Side-chain changes in a minibinder for MepS

The target is the murein DD-endopeptidase MepS, also called murein LD-carboxypeptidase.

Target sequence: MKIVKLLIPYGIVASLSACSSQPSQAPHTQVNYNNAANAPFLAEYKKWQGVPYRLGGTNYSGVDCSAFVQAVYQDAYAVNLPRTTAQQVKIGHKVAYDNAQSGDLVFFKTGRKTRHVGIYLGGNTFMHASTSKGVILSRLDNPYWASTFWHFRNVQ

Starting minibinder sequence: QKTKEEFLEENPERREFFDSLEKELKKGKKGKSAKELLKETFPEYKKEEIEDIERNQSEILDYLLKNQ

A model of the two together, with the target as the first chain:
Amino acid sequence: MKIVKLLIPYGIVASLSACSSQPSQAPHTQVNYNNAANAPFLAEYKKWQGVPYRLGGTNYSGVDCSAFVQAVYQDAYAVNLPRTTAQQVKIGHKVAYDNAQSGDLVFFKTGRKTRHVGIYLGGNTFMHASTSKGVILSRLDNPYWASTFWHFRNVQ
Amino acid sequence: QKTKEEFLEENPERREFFDSLEKELKKGKKGKSAKELLKETFPEYKKEEIEDIERNQSEILDYLLKNQ
Repeated sequence: MKIVKLLIPYGIVASLSACSSQPSQAPHTQVNYNNAANAPFLAEYKKWQGVPYRLGGTNYSGVDCSAFVQAVYQDAYAVNLPRTTAQQVKIGHKVAYDNAQSGDLVFFKTGRKTRHVGIYLGGNTFMHASTSKGVILSRLDNPYWASTFWHFRNVQ
Repeated sequence: QKTKEEFLEENPERREFFDSLEKELKKGKKGKSAKELLKETFPEYKKEEIEDIERNQSEILDYLLKNQ
């Protein structure tokens, strides 16, 4: 509804003709993250989306960034990640920006000494517990996330 | 001193960010502070977000403001 309303004025405005292809809004800046590699992560996202952020939180009443990543990896892969962002940034191995793949952890420098973590889904999309918005999908090409980006790590 | 091209070679993910700041800088009067430029370029961001950006991108902002 909101998405349909927001997407209609693109090139589709010119396609009001009744005899042409359906109105479609090619996601010219978006990449499709709905794929087999992401299926376990998106299943977790359906469970967690909209859960509010809470520092120290570990459950559906409120969760912080590293606890969300920890819970997703435990639930989807039975992989036990450490509890804190500071611990998570030390595991696995660093991945070059152009080589990052679905499931890699993505880290950001937020605040003066604060760090943030999410799970990359490919196509510049990551899922995380946002301090302001709770569990959501965000984009690496968003100016804030691009400017605070630190690095990727593979933990699998 | 790094050039624009050298910054972007090292940080290709920053190209759209850099270009947005340059475009905004060319519209306004000279003498802007980094915070003013950031607030004008990204008016949707809260004060804390602007401070995060300023802190992380000090080299790009210094470069752009010295060449205004």

Every structure here, and every gain, loss or tie, is a computational estimate rather than a measurement.

What happens to binding when the starting binder, our baseline, carries E16D and R55E?

Result: Predicted binding deteriorates. Binder E16 in helix 2 only grazes target D141, while R55 in helix 4 rests against target G111 and R112 and hydrogen-bonds to the G111 backbone. Losing those arginine contacts may be the cost, but the mutant has no reliable pose and either change could contribute.

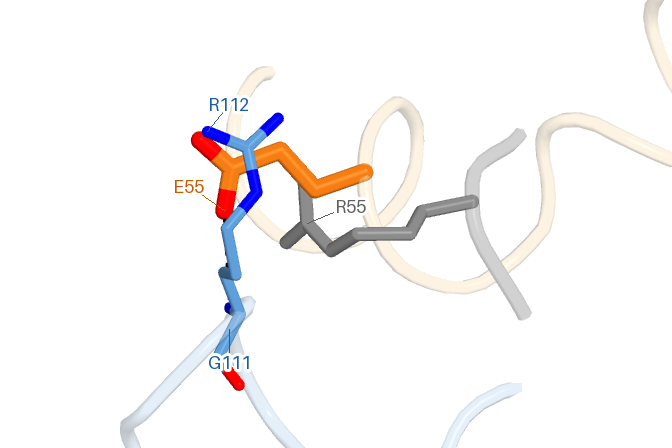
R55E near target G111 and R112, with the old side chain gray, the new one orange and target residues blue. In every panel, a dashed line is a polar contact in that particular model; the text counts only contacts that most of the models share.

Does R55K confer improved recognition of the target?

Result: No, modelled recognition worsens. Lysine keeps the positive charge, yet the mutant cannot be placed with confidence. Arginine's reach and flat, hydrogen-bonding tip may suit the target's G111 loop in a way that charge alone does not.

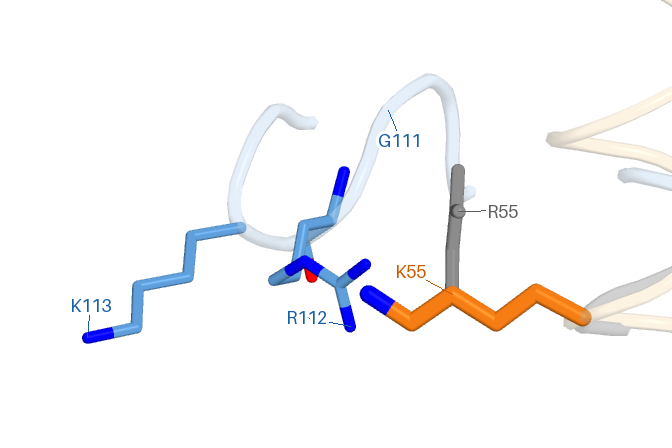
R55K laid onto the baseline pose, near target G111, R112 and K113.

What does Q57N do to the strength of the complex?

Result: It is predicted to strengthen it greatly, and this mutant becomes the baseline. The shorter amide in helix 4 keeps its hydrogen bond to the target's S147 backbone but stops packing against that residue. Meanwhile, binder R14 moves its hydrogen bond from the backbone of target A146 to that of S147. Removing one methylene may let both helices settle better around this serine.

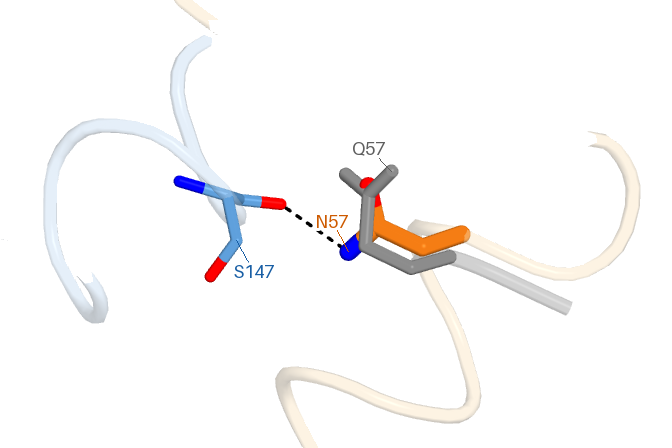
Q57N beside target S147.

How do P12I and E49W affect affinity?

Result: Computed affinity falls sharply. Binder P12 in helix 2 sits against target Y97, and E49 in helix 4 against target Y144. The bulkier replacements may crowd these tyrosines, though there is no dependable pose to confirm it.

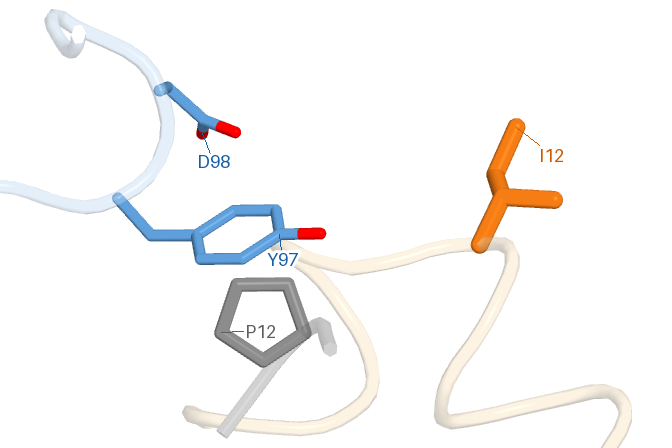
P12I laid onto the baseline pose, near target Y97 and D98.

At a best estimate, do F17T and Y45V strengthen, weaken or preserve binding?

Result: They weaken it greatly, by this estimate. Y45, in a binder loop, hydrogen-bonds to target N142 and the Y144 backbone and packs against P143 and Y144. Valine makes no lasting contact. In helix 2, T17 trades phenylalanine's packing against target S147 for a hydrogen bond, which apparently cannot make up for the loss of both rings.

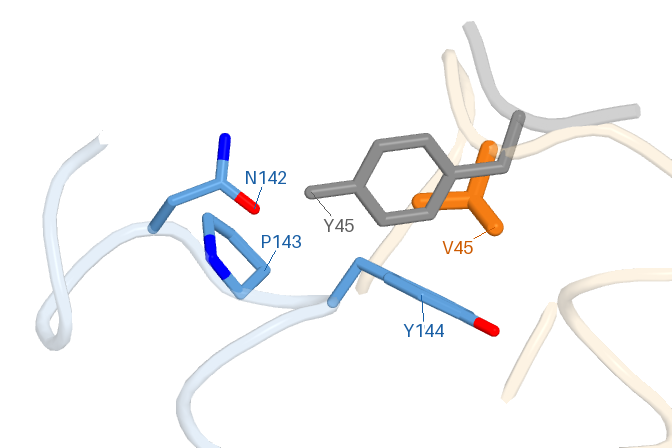
Y45V near target N142, P143 and Y144.

Is the mutant with E49Q and I53M an improvement over the baseline?

Result: Yes, a predicted improvement, and both helix 4 changes join Q57N in the baseline. Q49 lies against target Y144 as glutamate did. M53 keeps isoleucine's contacts with target Y144 and S147 and also reaches P143, suggesting that a longer, flexible hydrophobe fits this surface. Binder R14 regains target A146, while Y45 loses its bond to the target backbone. Neither change can take the credit alone.

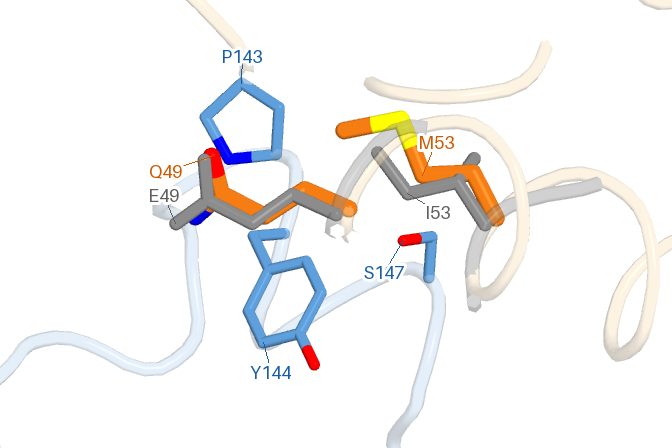
I53M and E49Q near target P143, Y144 and S147.

What happens to binding when the binder carries E13D and F42I?

Result: Binding is expected to deteriorate badly. D13 in helix 2 still touches target Y97 and F149, and loop residue I42 keeps target P143 and adds Y144, so the local contacts do not explain the drop. The binder shifts, however, and its P12 and R14 lose their packing, which may be the real cost.

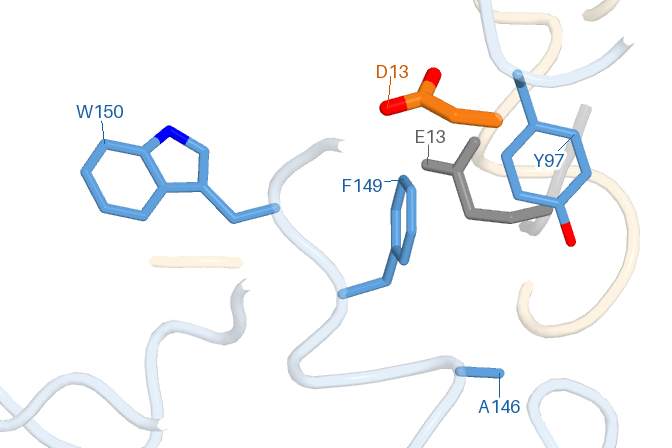
E13D near target Y97, A146, F149 and W150.

Do D52E and R55K improve recognition of the target?

Result: No, predicted recognition is far worse. Binder D52 in helix 4 packs against target T110 and Y144 and hydrogen-bonds to that tyrosine. The longer glutamate leaves Y144 and bonds to the target's G111 backbone instead, while K55 loses arginine's hold on target G111 and R112. Both charges are preserved, which points to side-chain geometry.

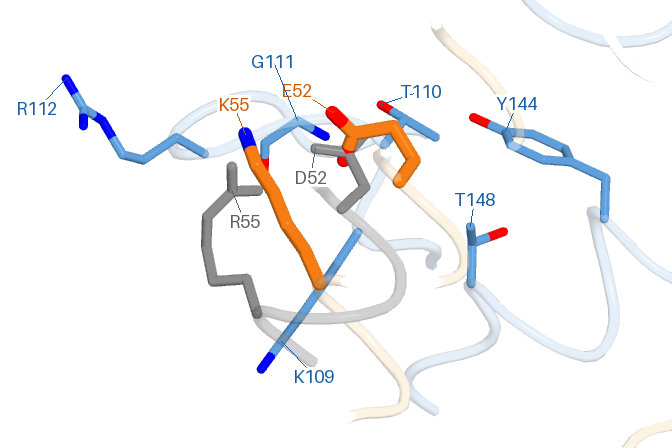
D52E and R55K near target T110, G111, R112 and Y144.

What does D52P do to the strength of the complex?

Result: It weakens the modelled complex. Proline still touches target T110 but gives up both the packing and the hydrogen bond with Y144. Lacking a backbone NH, it may also strain the binder's helix.

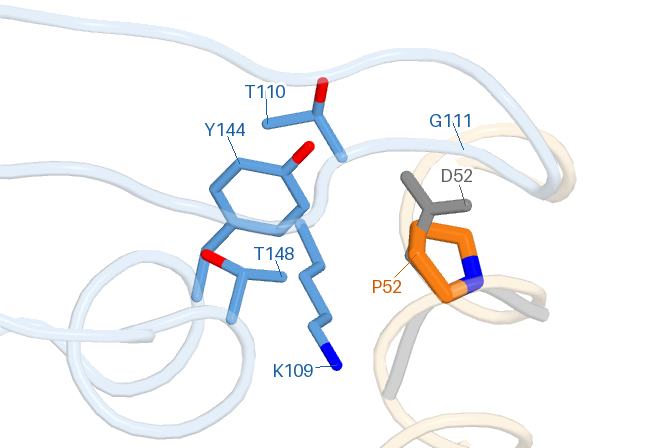
D52P near target T110, G111 and Y144.

What is the effect of R14H and D52L on affinity?

Result: Predicted affinity drops steeply. From helix 2, the baseline's R14 hydrogen-bonds to the target backbone at A146, S147 and F149. Histidine is probably too short to do the same, and leucine cannot replace D52's bond to target Y144. No trustworthy pose emerges to separate the effects.

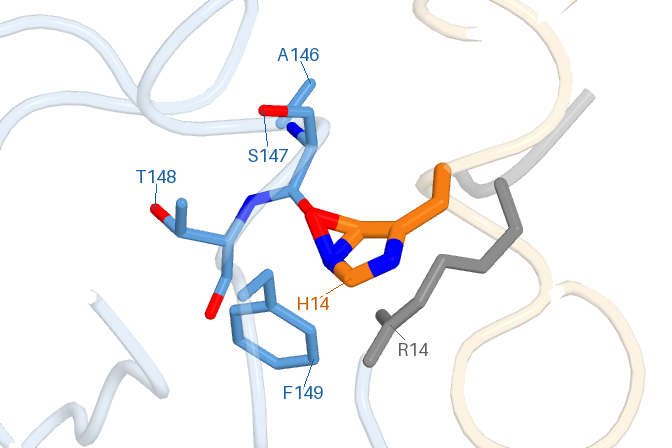
R14H near target A146, S147, T148 and F149.

Are E13D and Y45K likely to strengthen, weaken or preserve binding?

Result: They are estimated to weaken it severely. The mutant's placement is uncertain, but one change shortens the side chain facing target Y97 and F149, and the other removes the ring lying against target P143 and Y144. Both positions have figured in earlier large losses, always with a second change, so the blame remains unassigned.

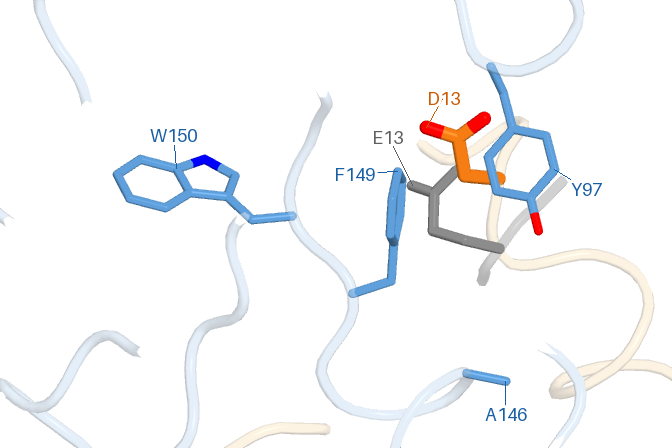
E13D near target Y97, A146, F149 and W150.

Is the R14L mutant an improvement over the baseline?

Result: No, it is predicted to be a big step backward, with no convincing pose. Leucine's side chain has no hydrogen-bond donors for the target backbone at A146, S147 and F149. This is where a target helix ends, and such places typically expose carbonyls that suit arginine.

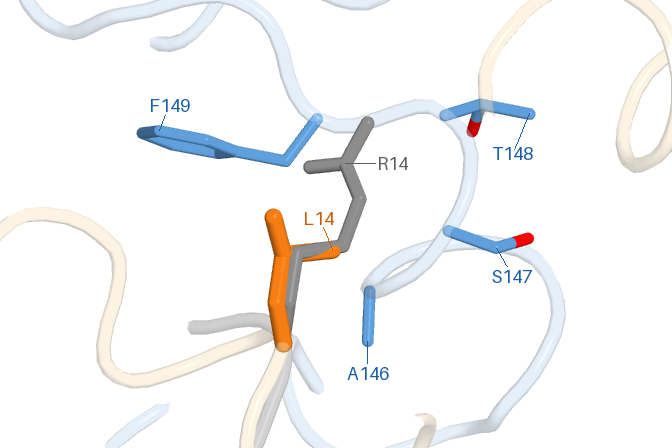
R14L laid onto the baseline pose, near target A146, S147 and F149.

What happens to binding when the binder carries D52L alone?

Result: Computed binding deteriorates heavily, even with R14 intact, and the pose is unresolved. Leucine branches like aspartate but cannot hydrogen-bond to target Y144. Proline also lacks that bond and costs less, so leucine's nonpolar bulk beside target T110 may be an added burden.

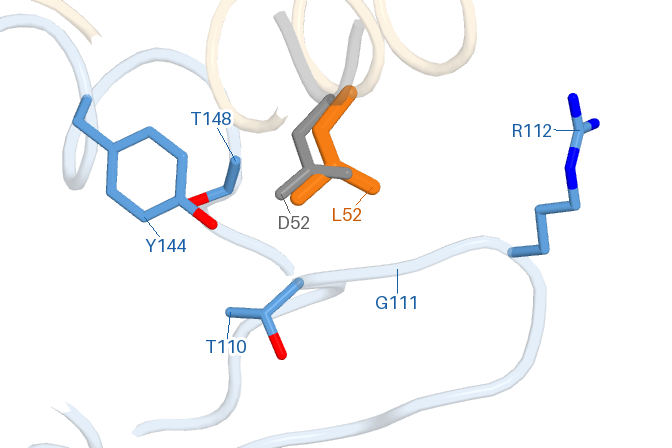
D52L laid onto the baseline pose, near target T110, G111 and Y144.

Does E13H confer better recognition of the target?

Result: No, recognition is expected to worsen. Histidine keeps glutamate's contacts with target Y97 and F149 and adds A146, while binder N56 picks up target T148. These contacts do not explain the decline, a reminder that touching more of the target need not help.

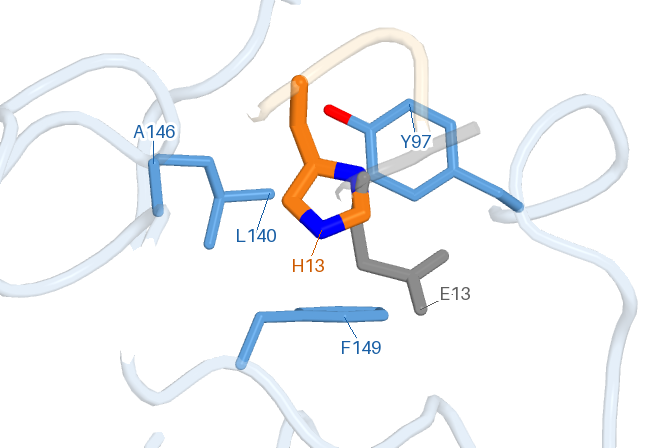
E13H near target Y97, L140, A146 and F149.

What does R14E do to the strength of the complex?

Result: It is predicted to weaken it greatly. No reliable pose is found, but the chemistry suggests a reason: glutamate puts a negative charge near the target carbonyls to which arginine donates hydrogen bonds.

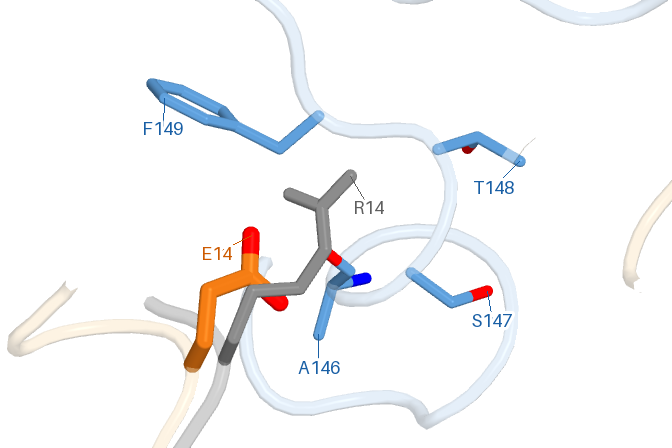
R14E laid onto the baseline pose, near target A146, S147 and F149.

How does R14S affect affinity?

Result: Modelled affinity decreases sharply. Serine keeps none of arginine's contacts with target A146, S147 and F149 and forms no stable new ones. It can donate a hydrogen bond, but is presumably too short to reach.

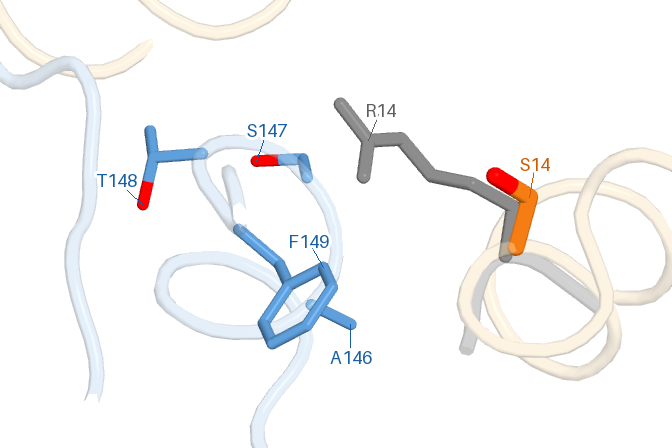
R14S near target A146, S147, T148 and F149.

Would E13G with R14M strengthen, weaken or preserve binding?

Result: They roughly preserve it, by this estimate, and the baseline stays. G13 only brushes the target, and M14 packs against target A146 and S147 without arginine's hydrogen bonds. Elsewhere, binder N11 bonds to the target's A146 backbone, and binder E16 and F17 meet target P143 as Y45 leaves it. E16 also escapes the like charge of target D141. This rearrangement may offset the lost bonds, though neither change is tested alone.

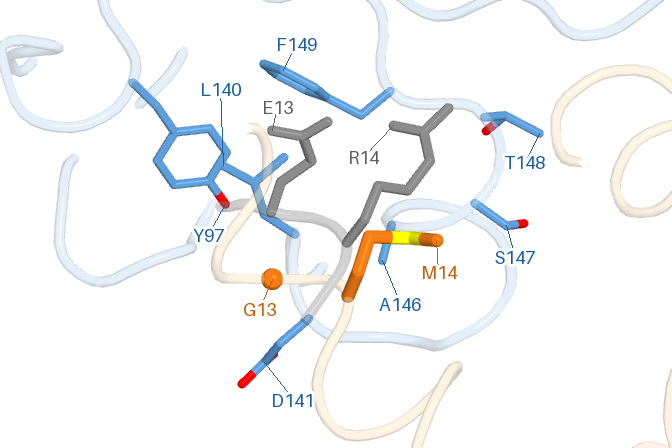
R14M and E13G near target Y97, D141, A146, S147 and F149.

The best design overall carries E49Q, I53M and Q57N. It is predicted to bind far better than the start, with a confidently modelled interface.

Final sequence: QKTKEEFLEENPERREFFDSLEKELKKGKKGKSAKELLKETFPEYKKEQIEDMERNNSEILDYLLKNQ

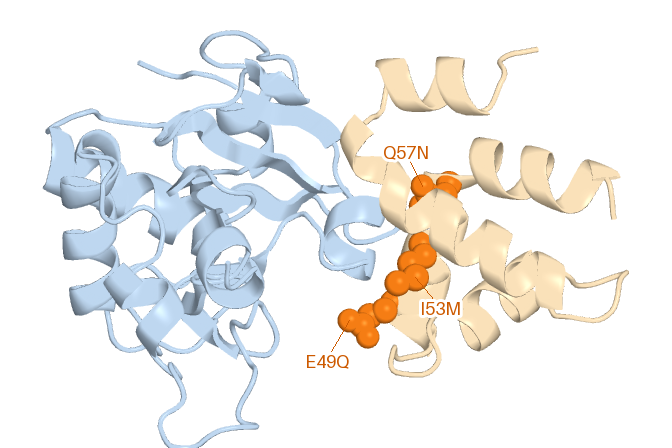
The final complex, with the target pale blue, the binder pale orange and side chains that differ from the start as orange spheres.

The predictions favor a binder that packs around the target's P143 to S147 stretch and hydrogen-bonds to the nearby backbone. On the binder, that means arginine at 14 for the end of the target helix, aspartate at 52 for target Y144, and the short amide of asparagine at 57 for target S147. Arginine is also preferred at 55, against target G111 and R112, despite the like charge. Paired changes give more tentative support to the binder's P12, aromatic rings at 17, 42 and 45, and Q49 with M53.

They disfavor histidine in place of the binder's E13, proline or leucine at 52, and leucine, serine or glutamate at 14, where only methionine alongside G13 holds level. Even conservative changes deserve care: R55K lowers predicted binding, while the similarly modest Q57N raises it greatly.